# Side-chain replacements in a minibinder against a Eubacteriales kinase/pyrophosphorylase

The target is a kinase/pyrophosphorylase from Eubacteriales, or possibly one domain of it: MDVNKSFAYAIENDDGKTFDNISSADVIILGPSRSGKTPLCYYLASLGLNAINIPLVPEVDQFDMIKDLDRSKMIGLIQDEEYLSKIRRERDKDLGITGVSKYSSLERVFFENEYAREMYSKLGILVISMYGKSIEEVSNSIVRYLQN

The starting design is a 74-residue minibinder: SDDKIALLLDFLASEAERIFASGGDPDLIEIFEHNFDVLENGIAASGKDFSKEYRAMKKAYDEVMAVKRRFEAQ

Here is the predicted structure of the unmutated complex.
């Protein structure tokens, strides 16, 4: 696959902007907000893979939409809750949000991670922890897994 | 495919080592348990004999569960 086309694919399909190109995906990355999906998809694109990410949002019943996609292309991401809370707090500050943010709270992060784990269990897909791993390390594991 | 099962086995072995190095991080253990189920389902779906490889990984699984029990006992 042409790397330039793979980058365009990753940009066009970032954060679930569209699923019109889902049949062209080489890999489908699922995970909560700030779990590392977007930089992972861009890195996979640098390796020539069409990567799409699906943000997991507990308030939206997503299983019925997702269950019929090609599960053999799916990878579920989990990030450490304290680390995720920290990253979300930094995101809130960058956006100028004041006051107490539910989005960055540990309670919200635990809730989203539990939703993600339940989704991955229902789908029966491989789960990769991002904690303590580089994007390159995770990407290499994914490439090996999907190409064989 | 056979290569996918082999890569799952290598991946799980690496995950087990991270669990041991961390002293039994419960989040890592939960992910390992999940991925072990993925391996078992993959082996079953392959229709091929992975008995030797499975027994080796089951030993690592039992060691992870022993770490989990020690963590829970504290």
């Amino acid at each position: 696959m042409d790397v330039n086309k793979s980058f365009a694919y990753a940009i066009e399909n970032d954060d679930g902007k569209t699923f019109d190109n889902i049949s062209s995906a080489d890999v489908i990355i699922l995970g909560p907000s700030r779990s590392g999906k977007t930089p992972l998809c861009y890195y996979l694109a640098s390796l020539g893979l069409n990567a799409i990410n699906i943000p997991l949002v507990p308030e939206v019943d997503q299983f019925d939409m997702i269950k019929d996609l090609d599960r053999s292309k799916m990878i579920g991401l989990i990030q450490d809750e304290e680390y995720l809370s920290k990253i979300r707090r930094e995101r809130d500050k960058d956006l100028g949000i004041t006051g107490v943010s539910k989005y960055s709270s540990l309670e919200r992060v635990f809730f989203e991670n539990e939703y993600a784990r339940e989704m991955y269990s229902k789908l029966g897909i491989l789960v990769i922890s991002m904690y303590g791993k580089s994007i390159e390390e995770v990407s290499n594991s994914i490439v090996r897994y999907l190409q064989n | 495919s056979d290569d996918k099962i082999a890569l799952l086995l290598d991946f799980l072995a690496s995950e087990a080592e991270r669990i041991f190095a961390s002293g039994g991080d419960p989040d890592l253990i939960e992910i390992f348990e999940h991925n072990f189920d993925v391996l078992e389902n993959g082996i079953a779906a392959s229709g091929k004999d992975f008995s030797k490889e499975y027994r080796a990984m089951k030993k690592a699984y039992d060691e992870v569960m022993a770490v989990k029990r020690r963590f829970e006992a504290q």

All structures and outcomes here are computed, and none has been checked by experiment.

The binder meets the target with two helices. In the first, D3, K4, L7 and L8 lie against the target's R144, Y145 and N148, while F11 covers target L126 and I128 and R18 pairs with target E137. In the second, I31, H34 and N35 follow the target strand around V127, with H34 and N35 hydrogen bonding to the target backbone. Binder D27 and E30 both form salt bridges with target R117.

Each variant is made from, and compared with, the working design, meaning the best one so far.

1. The first variant changes S to L at position 1 and K to T at position 4. S1 and K4 hydrogen bond to the backbone of target N148, and K4 also lies against target Y145. The pair ranks worse. No reliable bound arrangement emerges, so contacts cannot show which replacement is responsible.

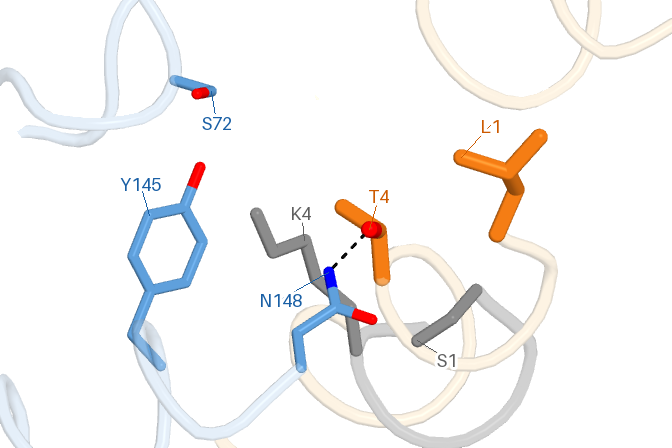
S to L at position 1 and K to T at position 4 near target S72, Y145 and N148, with old side chains gray, new ones orange and target residues blue. In every panel, a dashed line is a polar contact in that particular model; the discussion ignores those that don't recur across predictions.

2. Next comes K to R at position 4 alone, where lysine touches target Y145 and N148. The ranking is essentially unchanged, and K4 stays. Arginine rests on Y145 and hydrogen bonds to the backbone of target S72 and Y145, suggesting that either long, positive side chain can serve.

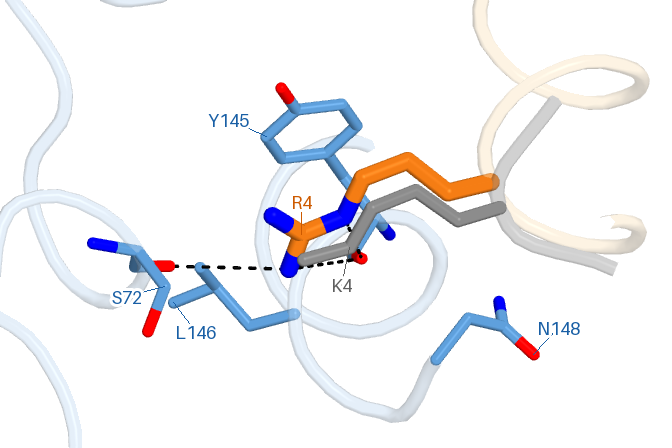
K to R at position 4, with target S72, Y145, L146 and N148.

3. K to Q at position 4 is combined with R to K at position 18. K4 sits against target Y145 and N148, while R18 pairs with target E137 beside the like-charged K133. This variant underperforms in silico. The binder cannot be placed with confidence, leaving the cause open.

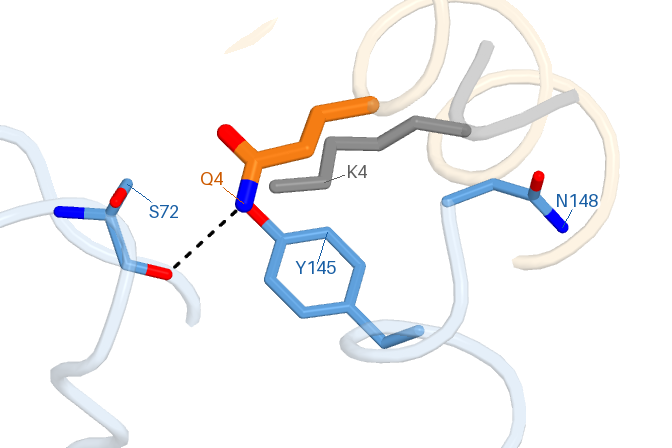
K to Q at position 4, with target S72, Y145 and N148.

4. K to R at position 4 returns with V to M at position 38. K4 contacts target Y145 and N148, whereas V38 only grazes target G124, I125 and L126. The predicted effect is negative, with no dependable model of the complex. Since R4 alone is neutral, methionine is the likelier cause, perhaps through its extra length.

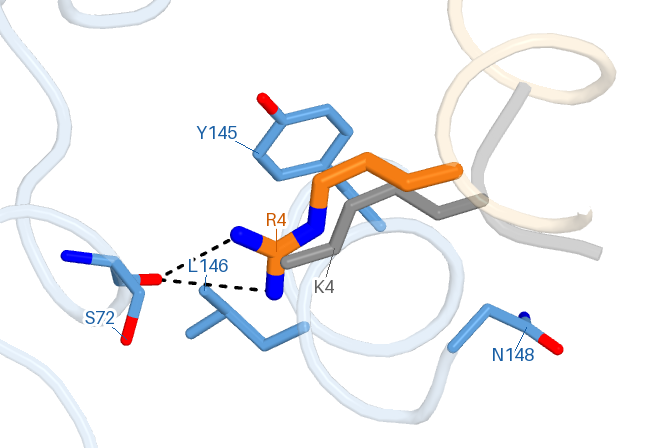
K to R at position 4, beside target S72, Y145, L146 and N148.

5. This variant changes D to Q at position 25 and D to L at position 27. D25, in a loop, has no steady target contact. D27 pairs with target R117 but lies near the acidic D80 and E81. The variant comes out far ahead in the prediction and becomes the working design. Q25 now meets target Y131, and L27 nestles against target Q79, D80 and Y131. Less charge repulsion and more nonpolar contact plausibly outweigh the lost salt bridge, though neither replacement can be credited alone.

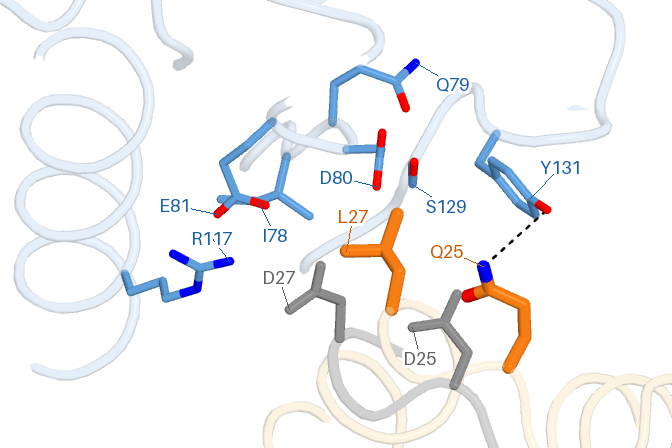
D to L at position 27 and D to Q at position 25, with target I78, Q79, D80, E81, R117, S129 and Y131.

6. D to H at position 3 accompanies I to T at position 31. D3 touches target N148, and I31 covers target I78, V127 and S129. Together the replacements are expected to enhance affinity, and both are carried forward. H3 just brushes target Q147, while T31 keeps V127 and S129. Elsewhere, binder D10 gains a salt bridge with target R144, binder F11 reaches target S141, and binder L7 trades target N148 for Y145. The benefit may therefore come from the first helix settling differently.

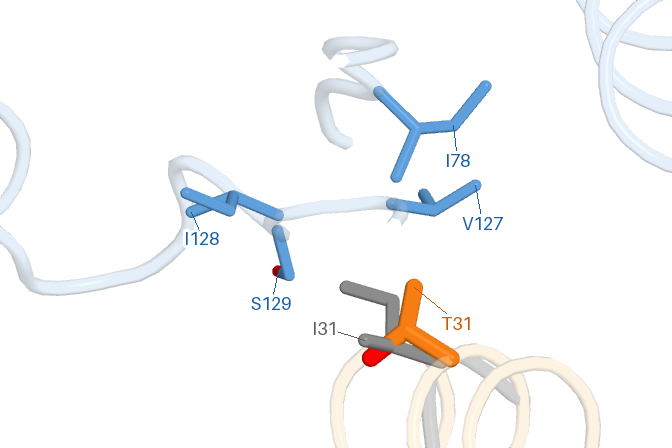
I to T at position 31, with target I78, V127, I128 and S129.

7. The replacements are H to S at position 3, which skims target Q147, and R to K at position 18, which pairs with target E137. The prediction is about level, and neither is kept. S3 hydrogen bonds to target N148, and K18 preserves the salt bridge. This tolerance of lysine hints that Q4 is the problem in variant 3, although the backgrounds differ.

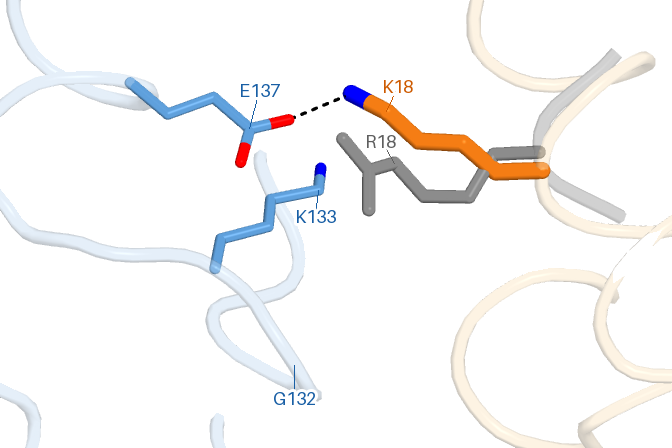
R to K at position 18, with target G132, K133 and E137.

8. L to I at position 8 reshapes a side chain resting on target Y145. The variant ranks about the same, so L8 remains. Isoleucine also meets Y145, though binder K4 loses a hydrogen bond to the backbone of target S72. Either nonpolar shape appears adequate beside the ring.

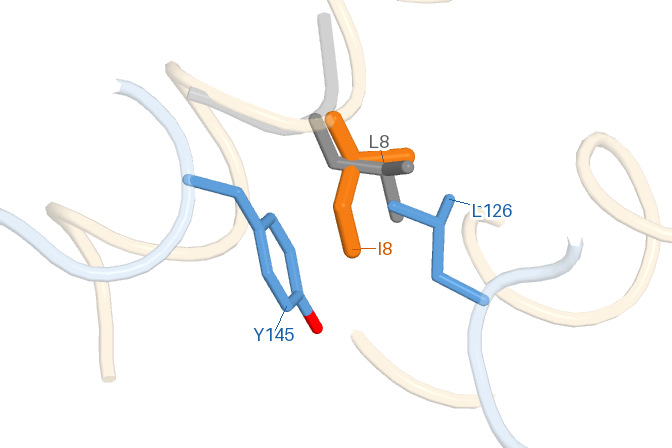
L to I at position 8, with target L126 and Y145.

9. K to R at position 4 now joins L to I at position 8. Both old residues touch target Y145, and K4 hydrogen bonds to the backbone of target S72 and Y145. The predicted effect is neutral, and the working design stands. R4 and I8 retain contact with Y145 without those hydrogen bonds, which suggests the bonds contribute little.

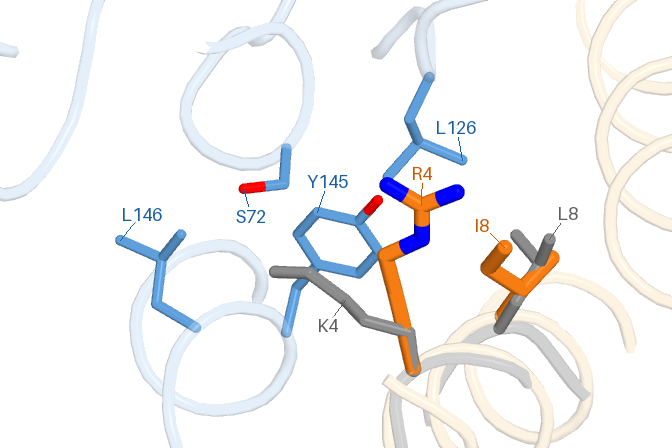
K to R at position 4 and L to I at position 8, with target S72, L126, Y145 and L146.

10. V to E at position 38 alters a residue in faint contact with target G124 and I125. The replacement is expected to reduce affinity and is dropped. E38 leans on G124, but binder L7 loses target R144 and binder L28 loses target Y131. A longer, charged side chain without a salt-bridge partner may nudge the binder out of position.

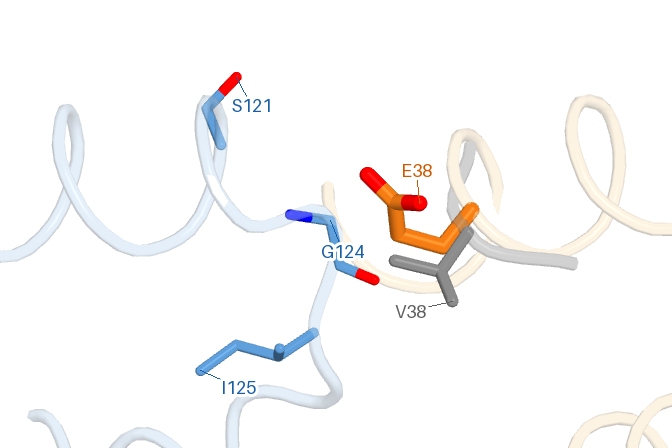
V to E at position 38, with target S121, G124 and I125.

11. L to F at position 7 changes a residue lying against target R144 and Y145. It outperforms the working design in silico and is adopted. F7 keeps those neighbors and adds target L126 and S141, while binder H3 hydrogen bonds to the backbone of target R144 and Q147. The broad ring probably fills the space between these target residues more fully, offsetting some packing lost by binder F11, E30 and N35.

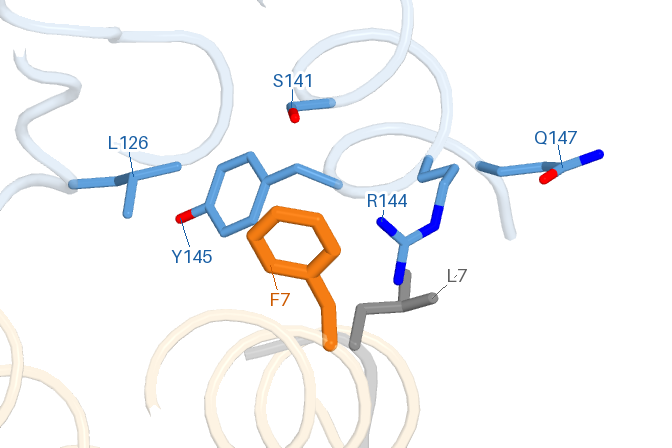
L to F at position 7, with target L126, S141, R144, Y145 and Q147.

12. L to N at position 27 is paired with L to V at position 28. L27 contacts target I78, Q79, D80 and S129, and L28 contacts target Y131. The ranking hardly moves, and both leucines stay. N27 hydrogen bonds to target S129 and the Q79 backbone, while V28 still reaches Y131. Since a neutral polar residue serves at position 27, variant 5 may owe more to removing negative charge than to leucine itself.

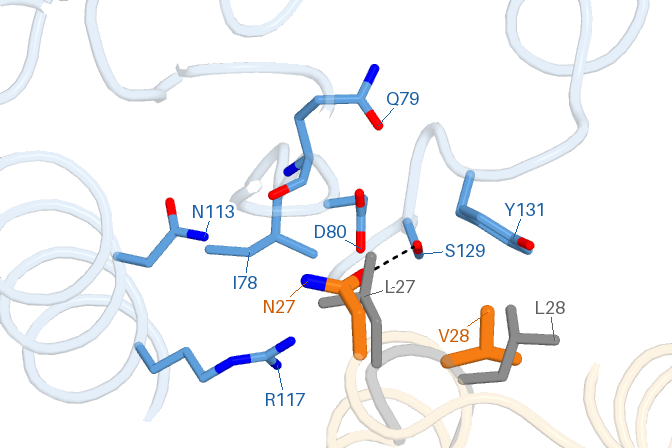
L to N at position 27 and L to V at position 28, with target I78, Q79, D80, N113, R117, S129 and Y131.

13. With H to N at position 3, the outgoing residue hydrogen bonds to the backbone of target R144 and Q147. Predicted affinity is similar, and H3 is retained. N3 instead rests against target N148, so the histidine's bonds appear dispensable.

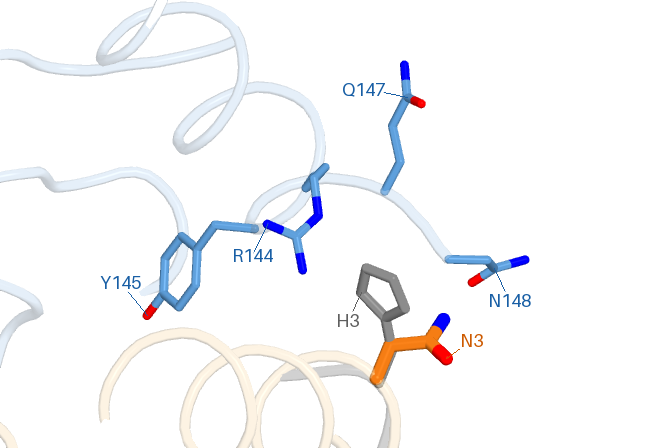
H to N at position 3, with target R144, Y145, Q147 and N148.

14. This variant changes Q to I at position 25 and H to I at position 34. Q25 touches target Y131, while H34 lies on target Y120 and V127 and hydrogen bonds to the I125 backbone. It comes out even in the prediction and is not kept. I25 holds Y131, and I34 meets target R117 and V127. Nonpolar contact may compensate for the missing hydrogen bond, though other contacts shift too, including loss of the salt bridge from binder R18 to target E137.

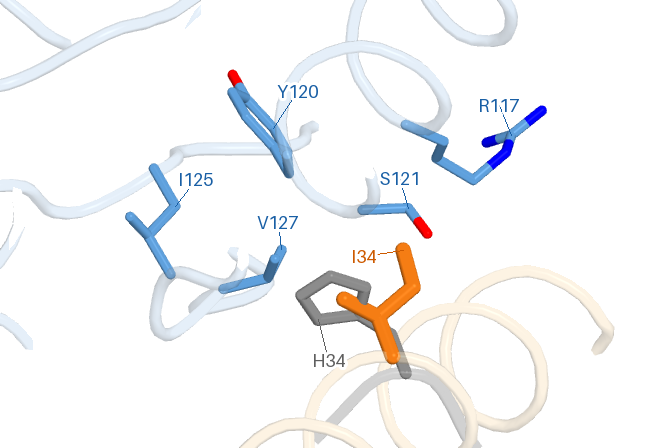
H to I at position 34, with target R117, Y120, S121, I125 and V127.

15. F to I at position 7 comes with E to Q at position 15. F7 spans target L126, S141, R144 and Y145, and E15 forms a salt bridge with target K133. The variant ranks far worse. I7 reaches only R144 and Y145, and Q15 has no steady partner. Both the smaller side chain and the missing charge could contribute, and new contacts from binder L8 and F11 apparently fail to compensate.

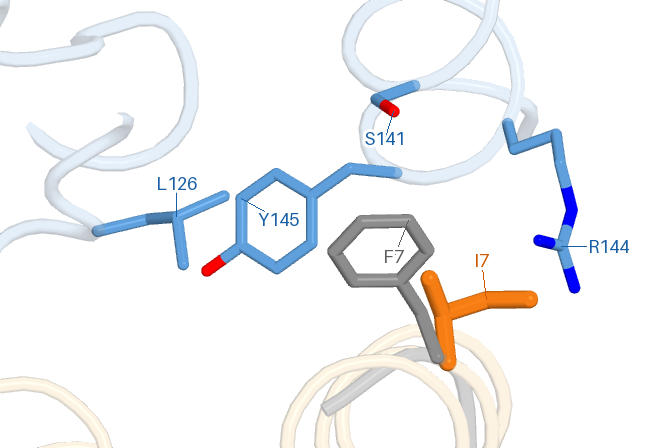
F to I at position 7, with target L126, S141, R144 and Y145.

16. Next are F to I at position 11, which rests on target L126, and T to W at position 31, which rests on target V127 and S129. The predicted effect is strongly negative, and no trustworthy bound structure results. Tryptophan may be too bulky against the strand, or isoleucine may cover L126 poorly, but there are no contacts to check either idea.

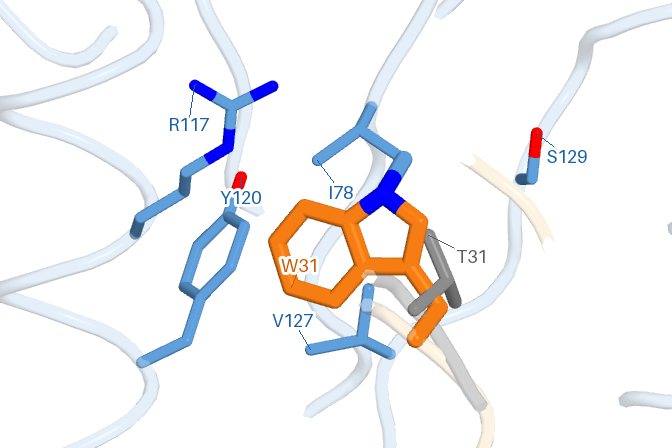
T to W at position 31, with target I78, R117, Y120, V127 and S129.

17. T to N at position 31 is tried alone, where threonine meets target V127 and S129. It performs comparably in silico, so T31 stays. N31 keeps V127 and hydrogen bonds to target R117, suggesting that this site accepts more than one compact polar side chain.

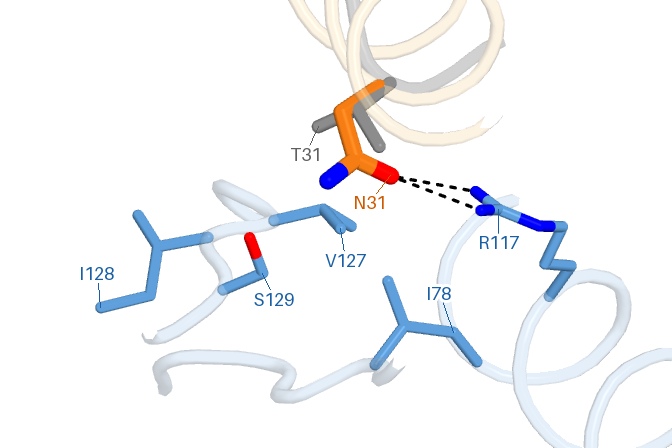
T to N at position 31, with target I78, R117, V127, I128 and S129.

18. Q to Y at position 25 is combined with V to W at position 38. Q25 lies against target Y131, and V38 scarcely reaches target G124 and I125. The variant comes out far behind in the prediction. Yet Y25 keeps Y131 and hydrogen bonds to target D80, while W38 bonds to the G124 backbone and spreads over target I125, L126 and Y145. These contacts do not explain the result, although variants 4 and 10 also enlarge position 38 and rank worse.

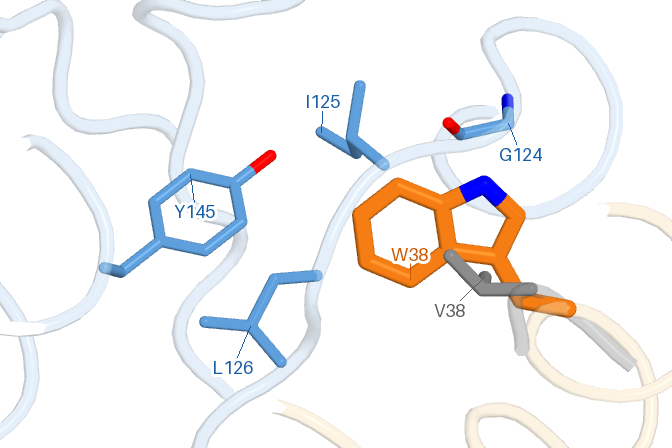
V to W at position 38, with target G124, I125, L126 and Y145.

The best design overall is variant 11, which carries H3, F7, Q25, L27 and T31, ranks far better than the start and has a confidently predicted interface: SDHKIAFLLDFLASEAERIFASGGQPLLIETFEHNFDVLENGIAASGKDFSKEYRAMKKAYDEVMAVKRRFEAQ

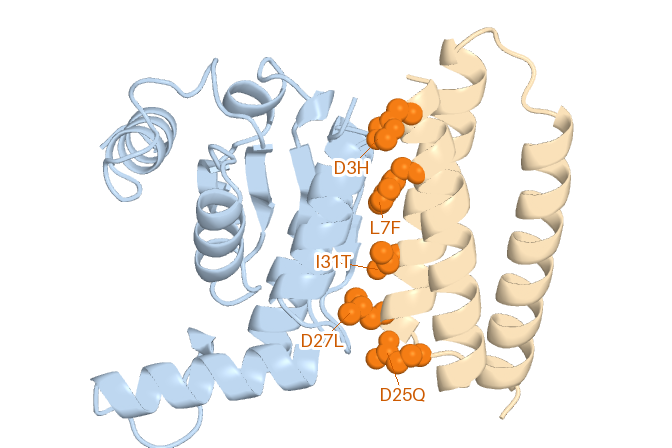
The whole final complex, with the target pale blue, the binder pale orange and side chains that differ from the start as orange spheres.

On the binder's first helix, the predictions favor phenylalanine at position 7, set among target L126, S141, R144 and Y145. It is the only gain traced to a single replacement. Binder F11 adds cover over L126, and binder D10, E15 and R18 complement target R144, K133 and E137, respectively, though their individual worth is untested. Position 4 accepts lysine or arginine, position 8 accepts leucine or isoleucine, and position 3 tolerates several polar residues.

In the binder's loop and second helix, the predictions favor uncharged residues at positions 25 and 27, near target Y131 and the acidic D80, and a compact polar residue at position 31 against the strand. Binder E30 pairs with target R117, while binder H34 and N35 hydrogen bond to the target backbone, although isoleucine appears tolerable at position 34.

The predictions argue against keeping aspartates at both 25 and 27 and against enlarging binder V38. They also disfavor the combinations that remove the positive charge at position 4, lose F7 and E15 together, or give up F11 while placing tryptophan at position 31.